Target: DUF5659 domain-containing protein; the sequence shown may be one domain of it: MITNDSEYIQLDDTNNYFYSHDIGLIAYLLCKNFEVFSLDKTVKNKVLFIMKRKKNKSIDKAVKQYWDCKTCVDAQNFFNQLKRLKNQIFSA
Starting binder, a nanobody (VHH): EVQLVESGGGLVQAGESLRLSCAASGSLSDIVSVGWYRQPPGKQREGVAAIYVDGGTGYAESVKGRFAISKANAKNTVYLQMNSLRPEDTAVYYCKVRKLYDSYWGQGTQVTVSS

Predicted structure:
């Protein structure tokens, strides 16, 4: 019998949320009108960004377009989003 | 609800090593991160090391290369291996488990590094 009292710390199921440490990717996703749900700032030089998935927008498709270099965003908007994210990380 | 119990603290000499343990119990699903914080005397609590939901690790600059965080899934235990300890590492060390909406803390374990 496989015991079901295994002492595993069970990490979150990614079906409901999208996770990344890549601030450039997150700034891009903000330009595409996705929203940050929360930040994990335990270690400020490696922040985890948490975004909630939505039924009517495929964050995975947007992420693929980013890595494929097959998308465009407004340069000023991207810079502003990146600046706002950096302020969130380093503010109290 | 998550319960955390730290152990492994104590008094050590500079240059020595110590391993902290954090035993976790309760509802251990949907965890975003596990980590260690410390509170030096007269200072605010600061983050030291984390394991994130993607399996990656992060370390405060002051401990990078000296400390290593790990977990033993079969034991629901998170470890902090602390090598080359310095007097400035003296602090109460806290284990933290974060879920999306809640965080849970242990009661802390004292680490004192004498010169």
């Amino acid at each position: 019998m496989i015991t079901n009292d295994s002492e595993y710390i069970q990490l979150d199921d990614t079906n409901n949320y999208f996770y990344s440490h890549d601030i450039g990717l997150i700034a891009y996703l903000l330009c595409k009108n996705f929203e940050v749900f929360s930040l994990d700032k335990t270690v400020k030089n490696k922040v985890l960004f948490i975004m909630k998935r939505k039924k009517n927008k495929s964050i995975d498709k947007a992420v693929k377009q980013y890595w494929d270099c097959k998308t465009c965003v407004d340069a000023q908007n991207f810079f502003n989003q990146l600046k706002r994210l950096k302020n969130q990380i380093f503010s109290a | 609800e998550v319960q955390l119990v730290e152990s492994g603290g104590g008094l050590v000499q500079a240059g020595e090593s110590l391993r902290l343990s954090c035993a976790a119990s309760g509802s251990l699903s949907d965890i975003v991160s596990v980590g260690w914080y410390r509170q030096p005397p007269g200072k605010q609590r600061e983050g030291v090391a984390a394991i994130y939901v993607d399996g990656g690790t992060g370390y405060a600059e002051s401990v990078k290369g000296r400390f290593a965080i790990s977990k033993a899934n079969a034991k629901n235990t998170v470890y902090l291996q602390m090598n080359s300890l310095r007097p400035e590492d003296t602090a109460v060390y806290y284990c933290k488990v974060r879920k999306l909406y809640d965080s849970y803390w242990g009661q802390g374990t004292q680490v004192t590094v004498s010169s």

Every structure and every verdict on binding below was computed by structure prediction; nothing was measured. Residues are numbered sequentially along each chain.

## Candidate 1: G56E + Y101R

The first candidate combined two swaps, G56E in CDR2 and Y101R in CDR3, and it outperformed the starting binder in silico. Binder G56 had made only slight contact with target K46. E56 packed against H21 and K46 and formed a salt bridge with K46, a natural match of opposite charges. R101 still packed on target F37, as Y101 had. Three backbone hydrogen bonds, from D30, I31 and T57, were lost. The gain can't be divided between the two swaps. Both were carried forward, making this design the reference.

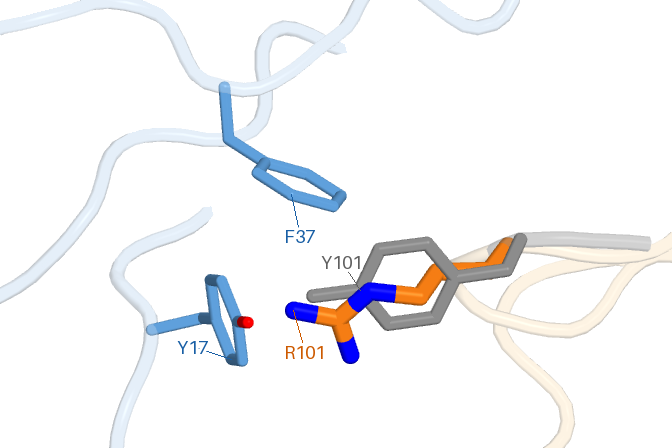
Close-up of Y101R, with the old side chain in gray, the new one in orange and target residues Y17 and F37 in blue. Dashes in these pictures mark polar contacts in a single prediction; the text counts only contacts that most of the models share.

## Candidate 2: D54G + G58Y

Next came two CDR2 swaps, D54G and G58Y. Together they underperformed the reference by a wide margin in silico, and the model no longer settled on a placement it could trust. In the reference, D54 hydrogen-bonded to target H21, and G58 lay lightly against V43 and K46. Glycine has no side chain to replace the aspartate's bond, while tyrosine puts a large ring where there had been almost nothing. Either change could have done the harm. The reference stood.

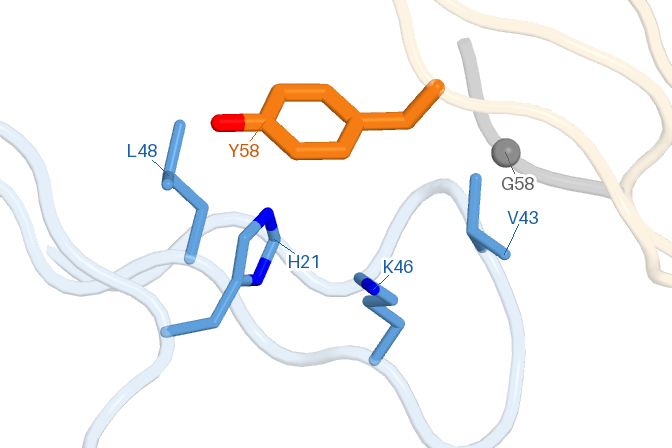
Close-up of G58Y beside target residues H21, V43, K46 and L48.

## Candidate 3: G58R

G58R was tried alone, and it too underperformed the reference by a wide margin in silico. Again no dependable placement emerged, so there are no new contacts to read. The old glycine had only grazed target V43 and K46. Arginine is long and carries the same charge as K46, but bulk is the simpler inference, since uncharged tyrosine had fared no better here, albeit in company with D54G. The swap was dropped.

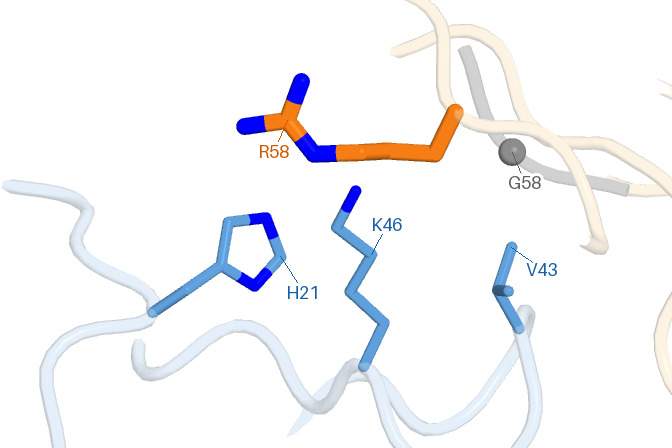
Close-up of G58R beside target residues H21, V43 and K46.

## Candidate 4: T57E + G58E + Y59E

Three neighboring CDR2 residues became glutamate in T57E + G58E + Y59E, a candidate that underperformed the reference by a wide margin in silico. The prediction gave no reliable pose. Before the change, T57 touched K46 slightly, G58 grazed V43 and K46, and the backbone of Y59 hydrogen-bonded to N45. Negative charge might look attractive beside K46, yet three larger acidic side chains in a row did not produce a credible interface. Which of them mattered can't be told from this candidate, and the reference was kept.

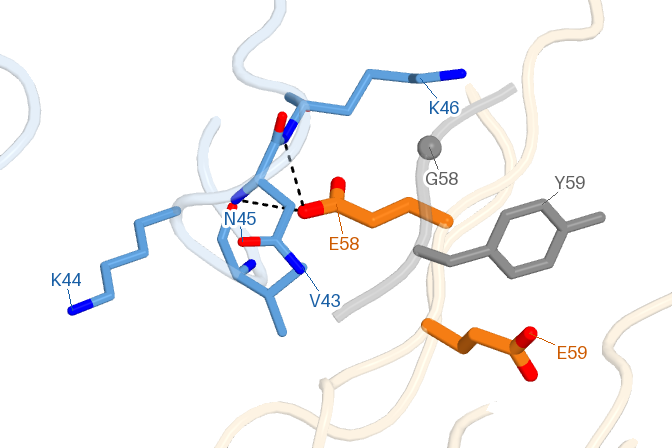
Close-up of G58E and Y59E beside target residues V43, K44, N45 and K46.

## Candidate 5: R98H + L100Y

R98H + L100Y changed two CDR3 residues and underperformed the reference in silico. R98 had hydrogen-bonded to target S38 and to the backbone of L39, and had packed on D40 while forming a salt bridge with it. H98 kept the S38 bond and the packing but lost the rest. Y100 still packed on Y17 and F37, and its backbone gained a bond to S38. Binder K96 picked up a salt bridge with D40, which evidently did not compensate. Loss of arginine's full set of contacts is a plausible cause, though L100Y may have contributed. Neither swap was kept.

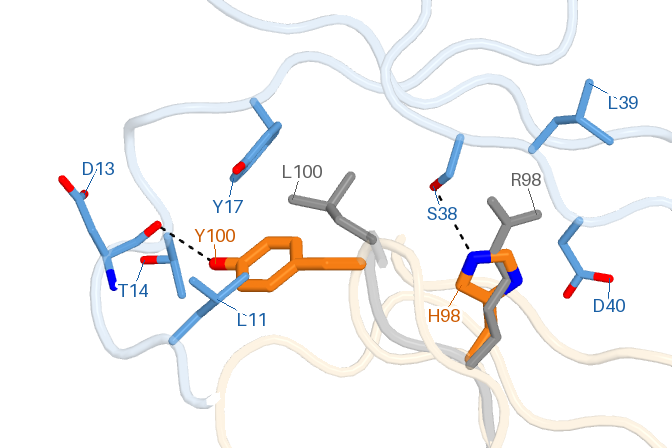
Close-up of R98H and L100Y, with the old binder laid onto the new pose, beside target residues L11, D13, T14, Y17, S38, L39 and D40.

## Candidate 6: G58E

With G58E as its only swap, this candidate underperformed the reference by a wide margin in silico. No trustworthy pose came back. That isolates one part of the earlier triple-glutamate design: E58 is enough to spoil the prediction by itself. Tyrosine, arginine and glutamate differ in charge but are all much larger than glycine, so limited room next to V43 and K46 is the likeliest common reason. G58 remained.

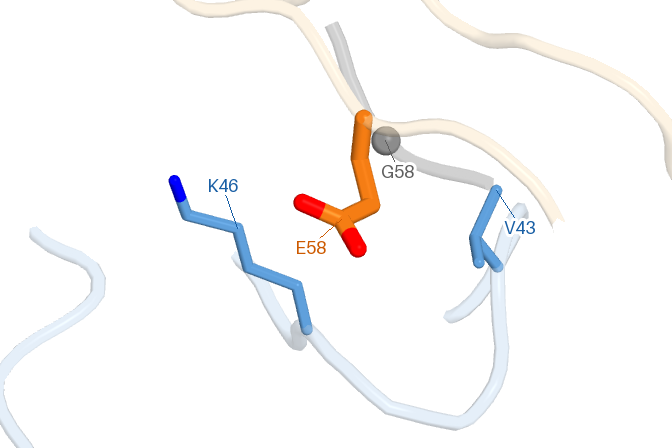
Close-up of G58E beside target residues V43 and K46.

## Candidate 7: L28M + G58D

L28M in CDR1 was paired with G58D in CDR2, and the pair underperformed the reference by a wide margin in silico. Once more the model had no confidence in where the binder sat. L28 had no steady contact with the target in the reference, whereas G58 sat lightly against V43 and K46. Suspicion therefore falls on G58D, since aspartate is also bulkier than glycine, but L28M was not tested separately. Both were set aside.

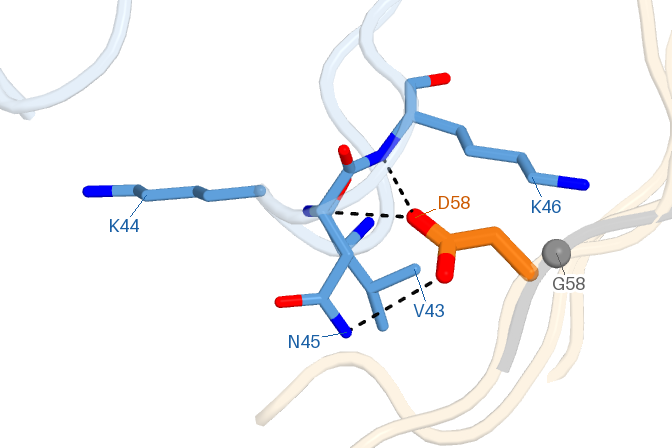
Close-up of G58D beside target residues V43, K44, N45 and K46.

## Candidate 8: V32S + S33N + Y59F

V32S and S33N in CDR1 joined Y59F in CDR2. This candidate underperformed the reference by a wide margin in silico, without a credible pose. V32 had packed on target Y19, S33 had hydrogen-bonded to D40, and the Y59 backbone had bonded to N45. Serine is smaller and more polar than valine, so weaker packing on Y19 is one possible reason; the bulkier N33 is another suspect. Nothing here separates them, and the reference was unchanged.

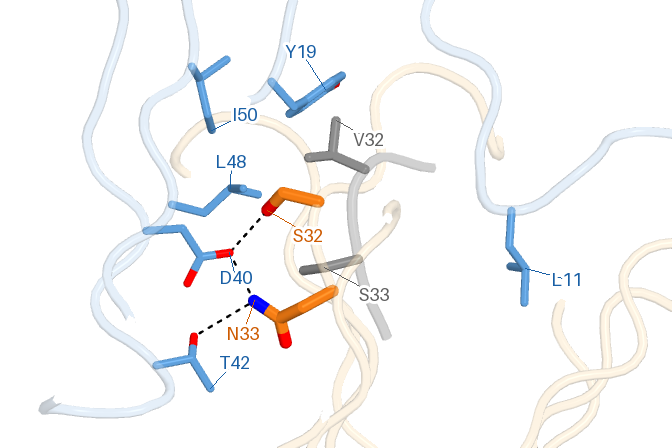
Close-up of V32S and S33N beside target residues L11, Y19, D40, T42, L48 and I50.

## Candidate 9: S27G

S27G, a single CDR1 swap, performed on a par with the reference in silico. S27 made no steady contact with the target, and neither did G27. A position this detached from the interface would be expected to have little influence, and the contacts show no cost or benefit. The swap was not carried forward.

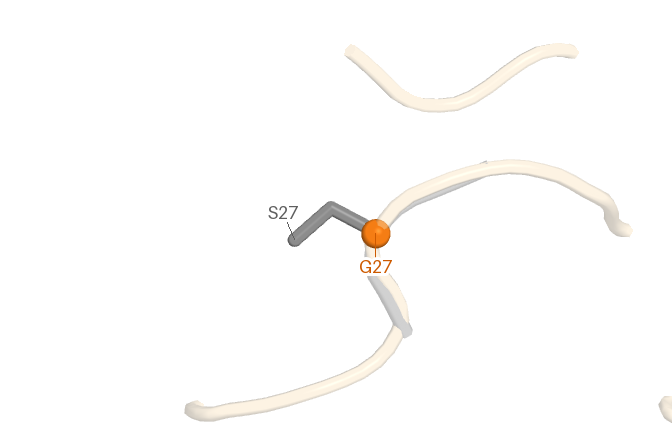
Close-up of S27G, with the old binder laid onto the new pose; no target residue is close enough to be drawn.

## Candidate 10: D30G + G58A

D30G in CDR1 and G58A in CDR2 left performance level with the reference in silico. D30 had brushed target D12 and D13; G30 instead made a backbone-to-backbone hydrogen bond with Q10. A58 packed on V43 and K46, where G58 had made only light contact. L28, S29 and I31 gained packing on I9 or Q10, while E56 lost its contact with H21. Alanine adds just one methyl group, which fits the idea that position 58 accepts only very small side chains. The reference stayed in place.

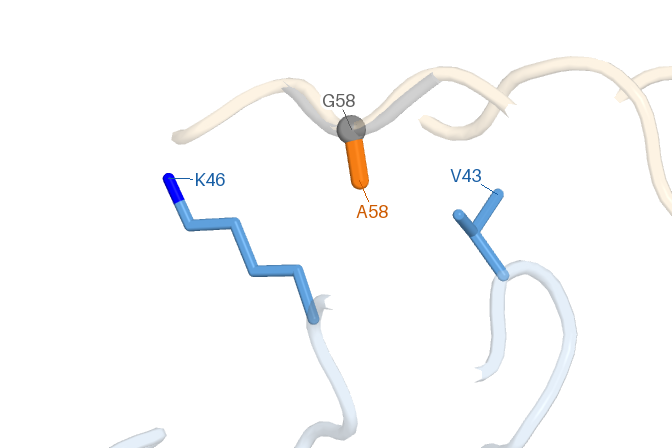
Close-up of G58A beside target residues V43 and K46.

## Candidate 11: I51L

I51L, in CDR2, roughly matched the reference in silico. Neither the old isoleucine nor the new leucine made steady contact with the target. The two are similar in size and equally greasy, so a neutral result is unsurprising. The reference kept I51.

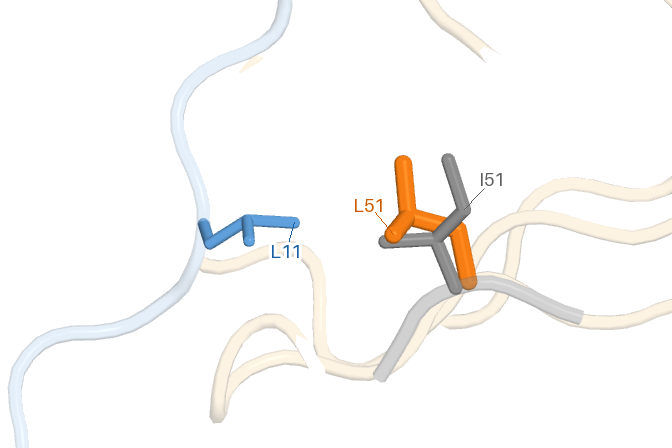
Close-up of I51L beside target residue L11.

## Candidate 12: D54Y

D54Y, also in CDR2, underperformed the reference in silico. D54 had hydrogen-bonded to target H21; Y54 packed on T14 and Y19 instead. Nearby, E56 gained a hydrogen bond to H21 but lost both its packing on K46 and its salt bridge with that lysine. L28 and I31 each gained a contact. The likely reason is that the tyrosine's new packing did not repay the lost polar and charged contacts. D54 was retained.

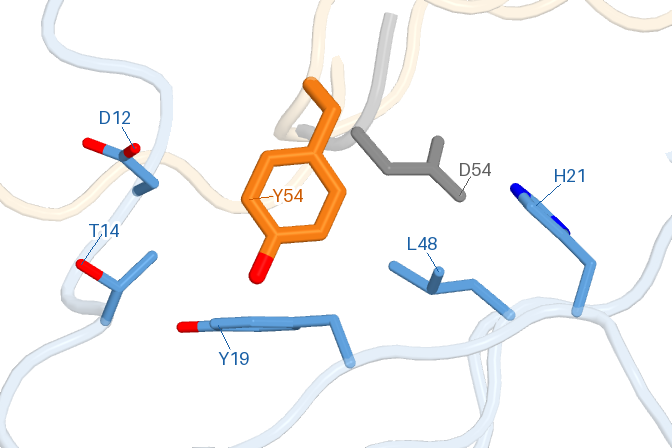
Close-up of D54Y beside target residues D12, T14, Y19, H21 and L48.

## Candidate 13: S27P + Y59F

S27P in CDR1 and Y59F in CDR2 together made no real difference against the reference in silico. P27, like S27, had no steady target contact. F59 kept the hydrogen bond to N45, which comes from the binder's backbone and so does not depend on the tyrosine's hydroxyl. That makes Y59F an unlikely culprit in the failed V32S + S33N + Y59F design. Neither swap was adopted.

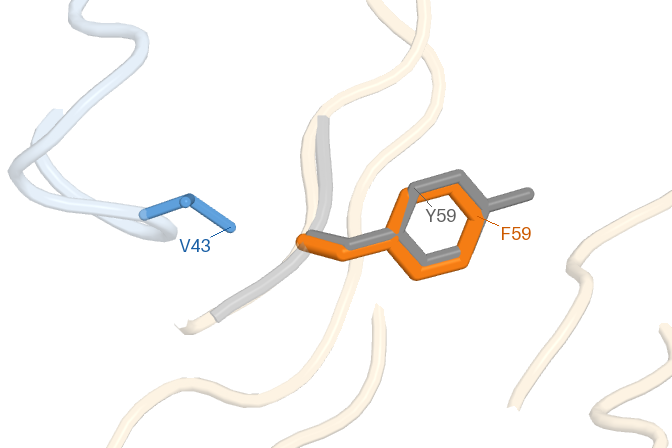
Close-up of Y59F beside target residue V43.

## Candidate 14: D30R

D30R, alone in CDR1, outperformed the reference in silico. D30 had barely met target D12 and D13, both of its own charge. R30 formed a backbone-to-backbone hydrogen bond with Q10. I31 gained contacts with Q10 and D12, Y52 gained a bond to the backbone of V43, and E56 lost its packing on H21. Positive charge may suit this acidic stretch better, but no salt bridge from R30 appeared, so that remains tentative. R30 was carried into the new reference.

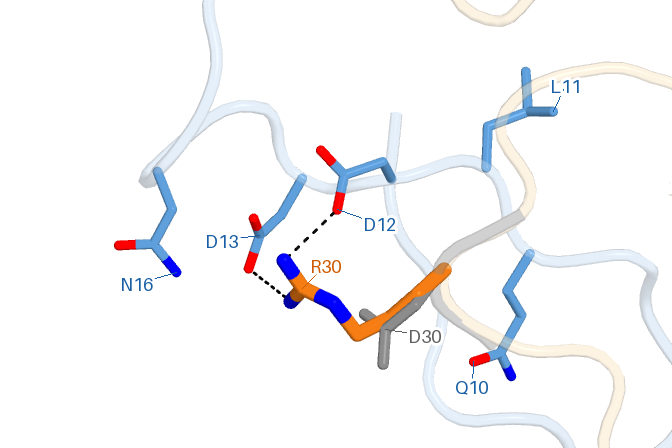
Close-up of D30R beside target residues Q10, L11, D12, D13 and N16.

## Candidate 15: R98K

R98K, a lone CDR3 swap, underperformed the reference in silico. K98 kept the hydrogen bond to S38 and the packing on D40, but lost the bond to the backbone of L39 and its own salt bridge with D40. Binder K96 formed a salt bridge with D40 instead, and V32 gained packing on I50. Bonds from Y52 to V43 and from Y59 to N45 disappeared. Lysine keeps the charge but has fewer hydrogen-bonding groups than arginine, which probably accounts for the drop. R98 stayed.

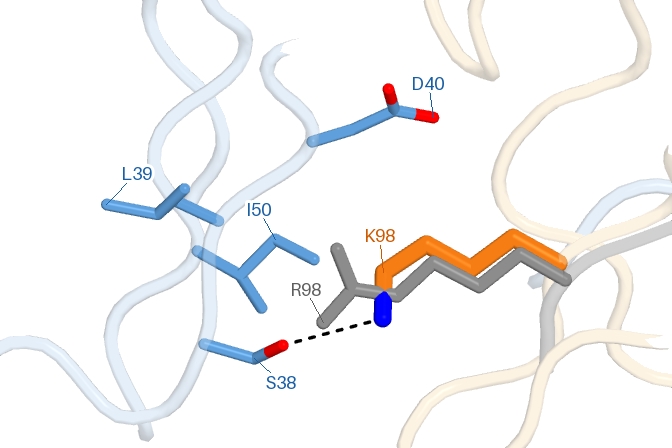
Close-up of R98K beside target residues S38, L39, D40 and I50.

## Candidate 16: Y52F

Y52F removed a hydroxyl from CDR2, and the candidate came out even with the reference in silico. Y52 had packed on H21, D40, K46 and L48 and hydrogen-bonded to the backbone of V43 and K46. F52 lost both bonds but kept all four packing contacts. The inference is that the aromatic ring matters more here than the hydroxyl. Y52 remained in the reference.

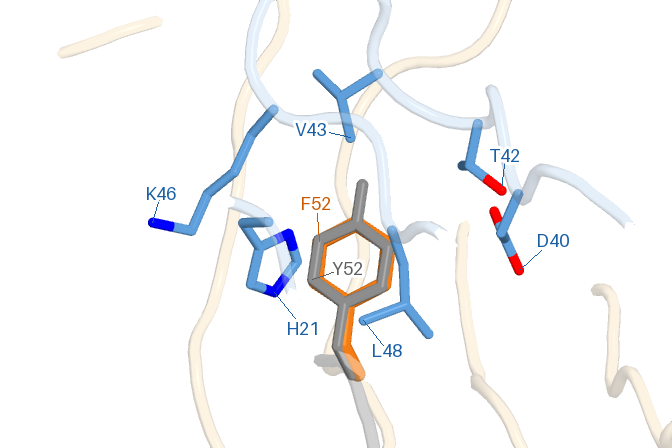
Close-up of Y52F beside target residues H21, D40, T42, V43, K46 and L48.

## Candidate 17: R30D + S33T + V53I

R30D and S33T in CDR1 were combined with V53I in CDR2, and the result outperformed the reference in silico. The pose shifted. D30, back at its original identity, now hydrogen-bonded to T14 and its backbone, despite lying near like-charged D13. T33 kept the bond to D40 and added packing. I53 packed on T14 and Y19, giving up D12 and L48. L100 reached D12 and T14, while L28 and I31 lost contacts. Extra greasy surface from T33 and I53 may have helped, but no swap can be credited separately. All three entered the reference.

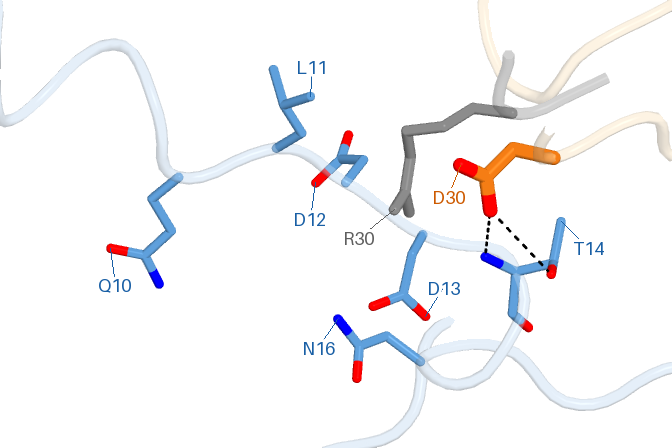
Close-up of R30D beside target residues Q10, L11, D12, D13, T14 and N16.

## Candidate 18: A50L + R98K + R101L

A50L in CDR2 came with R98K and R101L in CDR3. The trio underperformed the reference by a wide margin in silico, with no dependable pose. A50 had packed on T42, R98 had held S38, L39 and D40, and R101 had paired with D12 in a salt bridge while packing on F37. Leucine cannot supply R101's charge, and R98K had already done worse alone. A50L adds bulk, so the blame remains shared. The reference held.

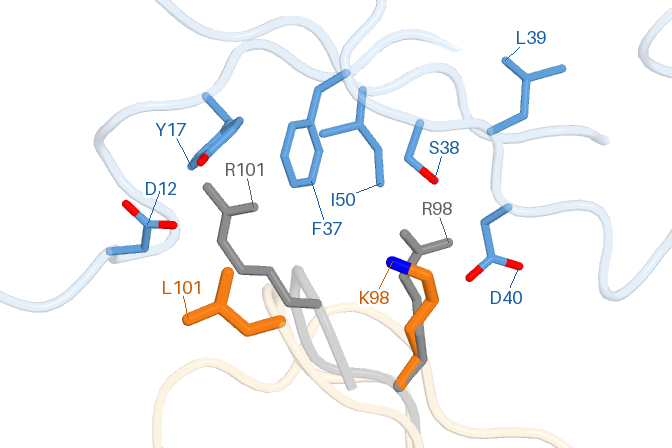
Close-up of R98K and R101L, with the variant laid onto the earlier design's pose, beside target residues D12, Y17, F37, S38, L39, D40 and I50.

## Candidate 19: E56N + L100F

E56N in CDR2 and L100F in CDR3 made a candidate that underperformed the reference by a wide margin in silico. N56 still packed on K46 but lost the salt bridge and the contact with H21; asparagine has no charge to offer the lysine. F100 kept D13, T14 and Y17, gained I50, and lost D12 and F37. D30 and I53 both lost their packing on T14. The two swaps can't be separated, and neither was kept.

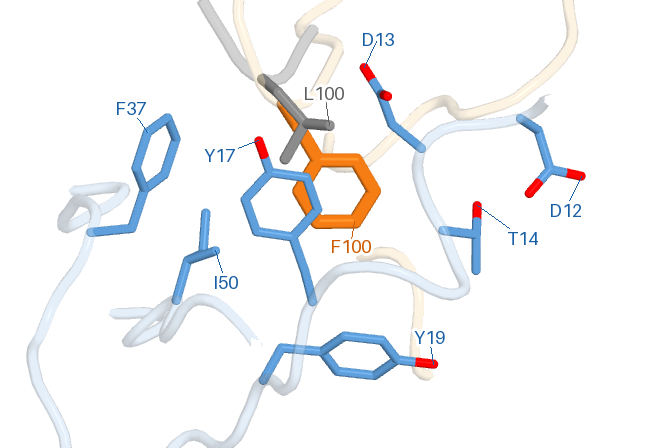
Close-up of L100F beside target residues D12, D13, T14, Y17, Y19, F37 and I50.

## The best design

The strongest prediction was the R30D + S33T + V53I candidate. It differs from the starting binder by S33T, V53I, G56E and Y101R, and it outperformed that binder by a wide margin in silico, with a confidently predicted interface.

Final binder: EVQLVESGGGLVQAGESLRLSCAASGSLSDIVTVGWYRQPPGKQREGVAAIYIDGETGYAESVKGRFAISKANAKNTVYLQMNSLRPEDTAVYYCKVRKLRDSYWGQGTQVTVSS

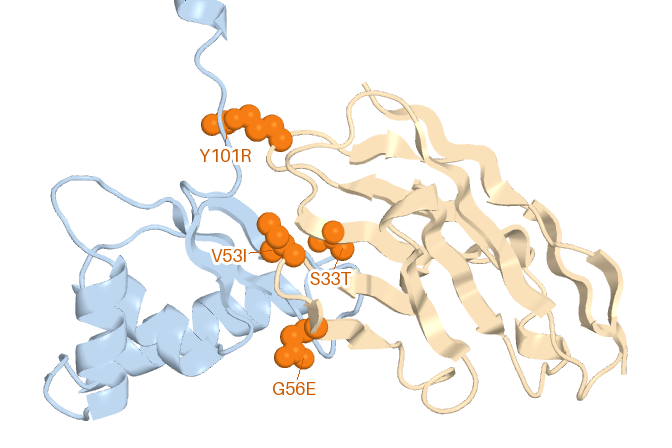
The whole final complex, with the target in pale blue, the binder in pale orange and the side chains that differ from the start as orange spheres.

## What this target wants from a binder

The predictions favor matching the target's charges. In CDR3, keep arginine at 98 for S38, L39 and D40: lysine alone did worse, and histidine did worse alongside L100Y. Arginine at 101 suits D12 and F37, though it was never tested alone. In CDR2, glutamate at 56 suits K46, with the same caution, and aspartate at 54 is preferred over tyrosine for its bond to H21.

Greasy and aromatic contacts fill in the rest. Leucine at 100 serves Y17 and F37; its replacements did worse, but always with another swap. Position 52 needs an aromatic ring, with or without the hydroxyl. Isoleucine at 53 and threonine at 33 belong to the best design, where they meet T14, Y19 and D40, but their separate effects are unknown. Position 30 gives no simple rule, since both arginine and aspartate appeared in improved designs.

Above all, keep position 58 tiny. Glycine works and alanine was tolerated, while arginine and glutamate each ruined the prediction alone, and tyrosine and aspartate did so in pairs. Positions 27 and 51 lie away from the target and offer little to gain.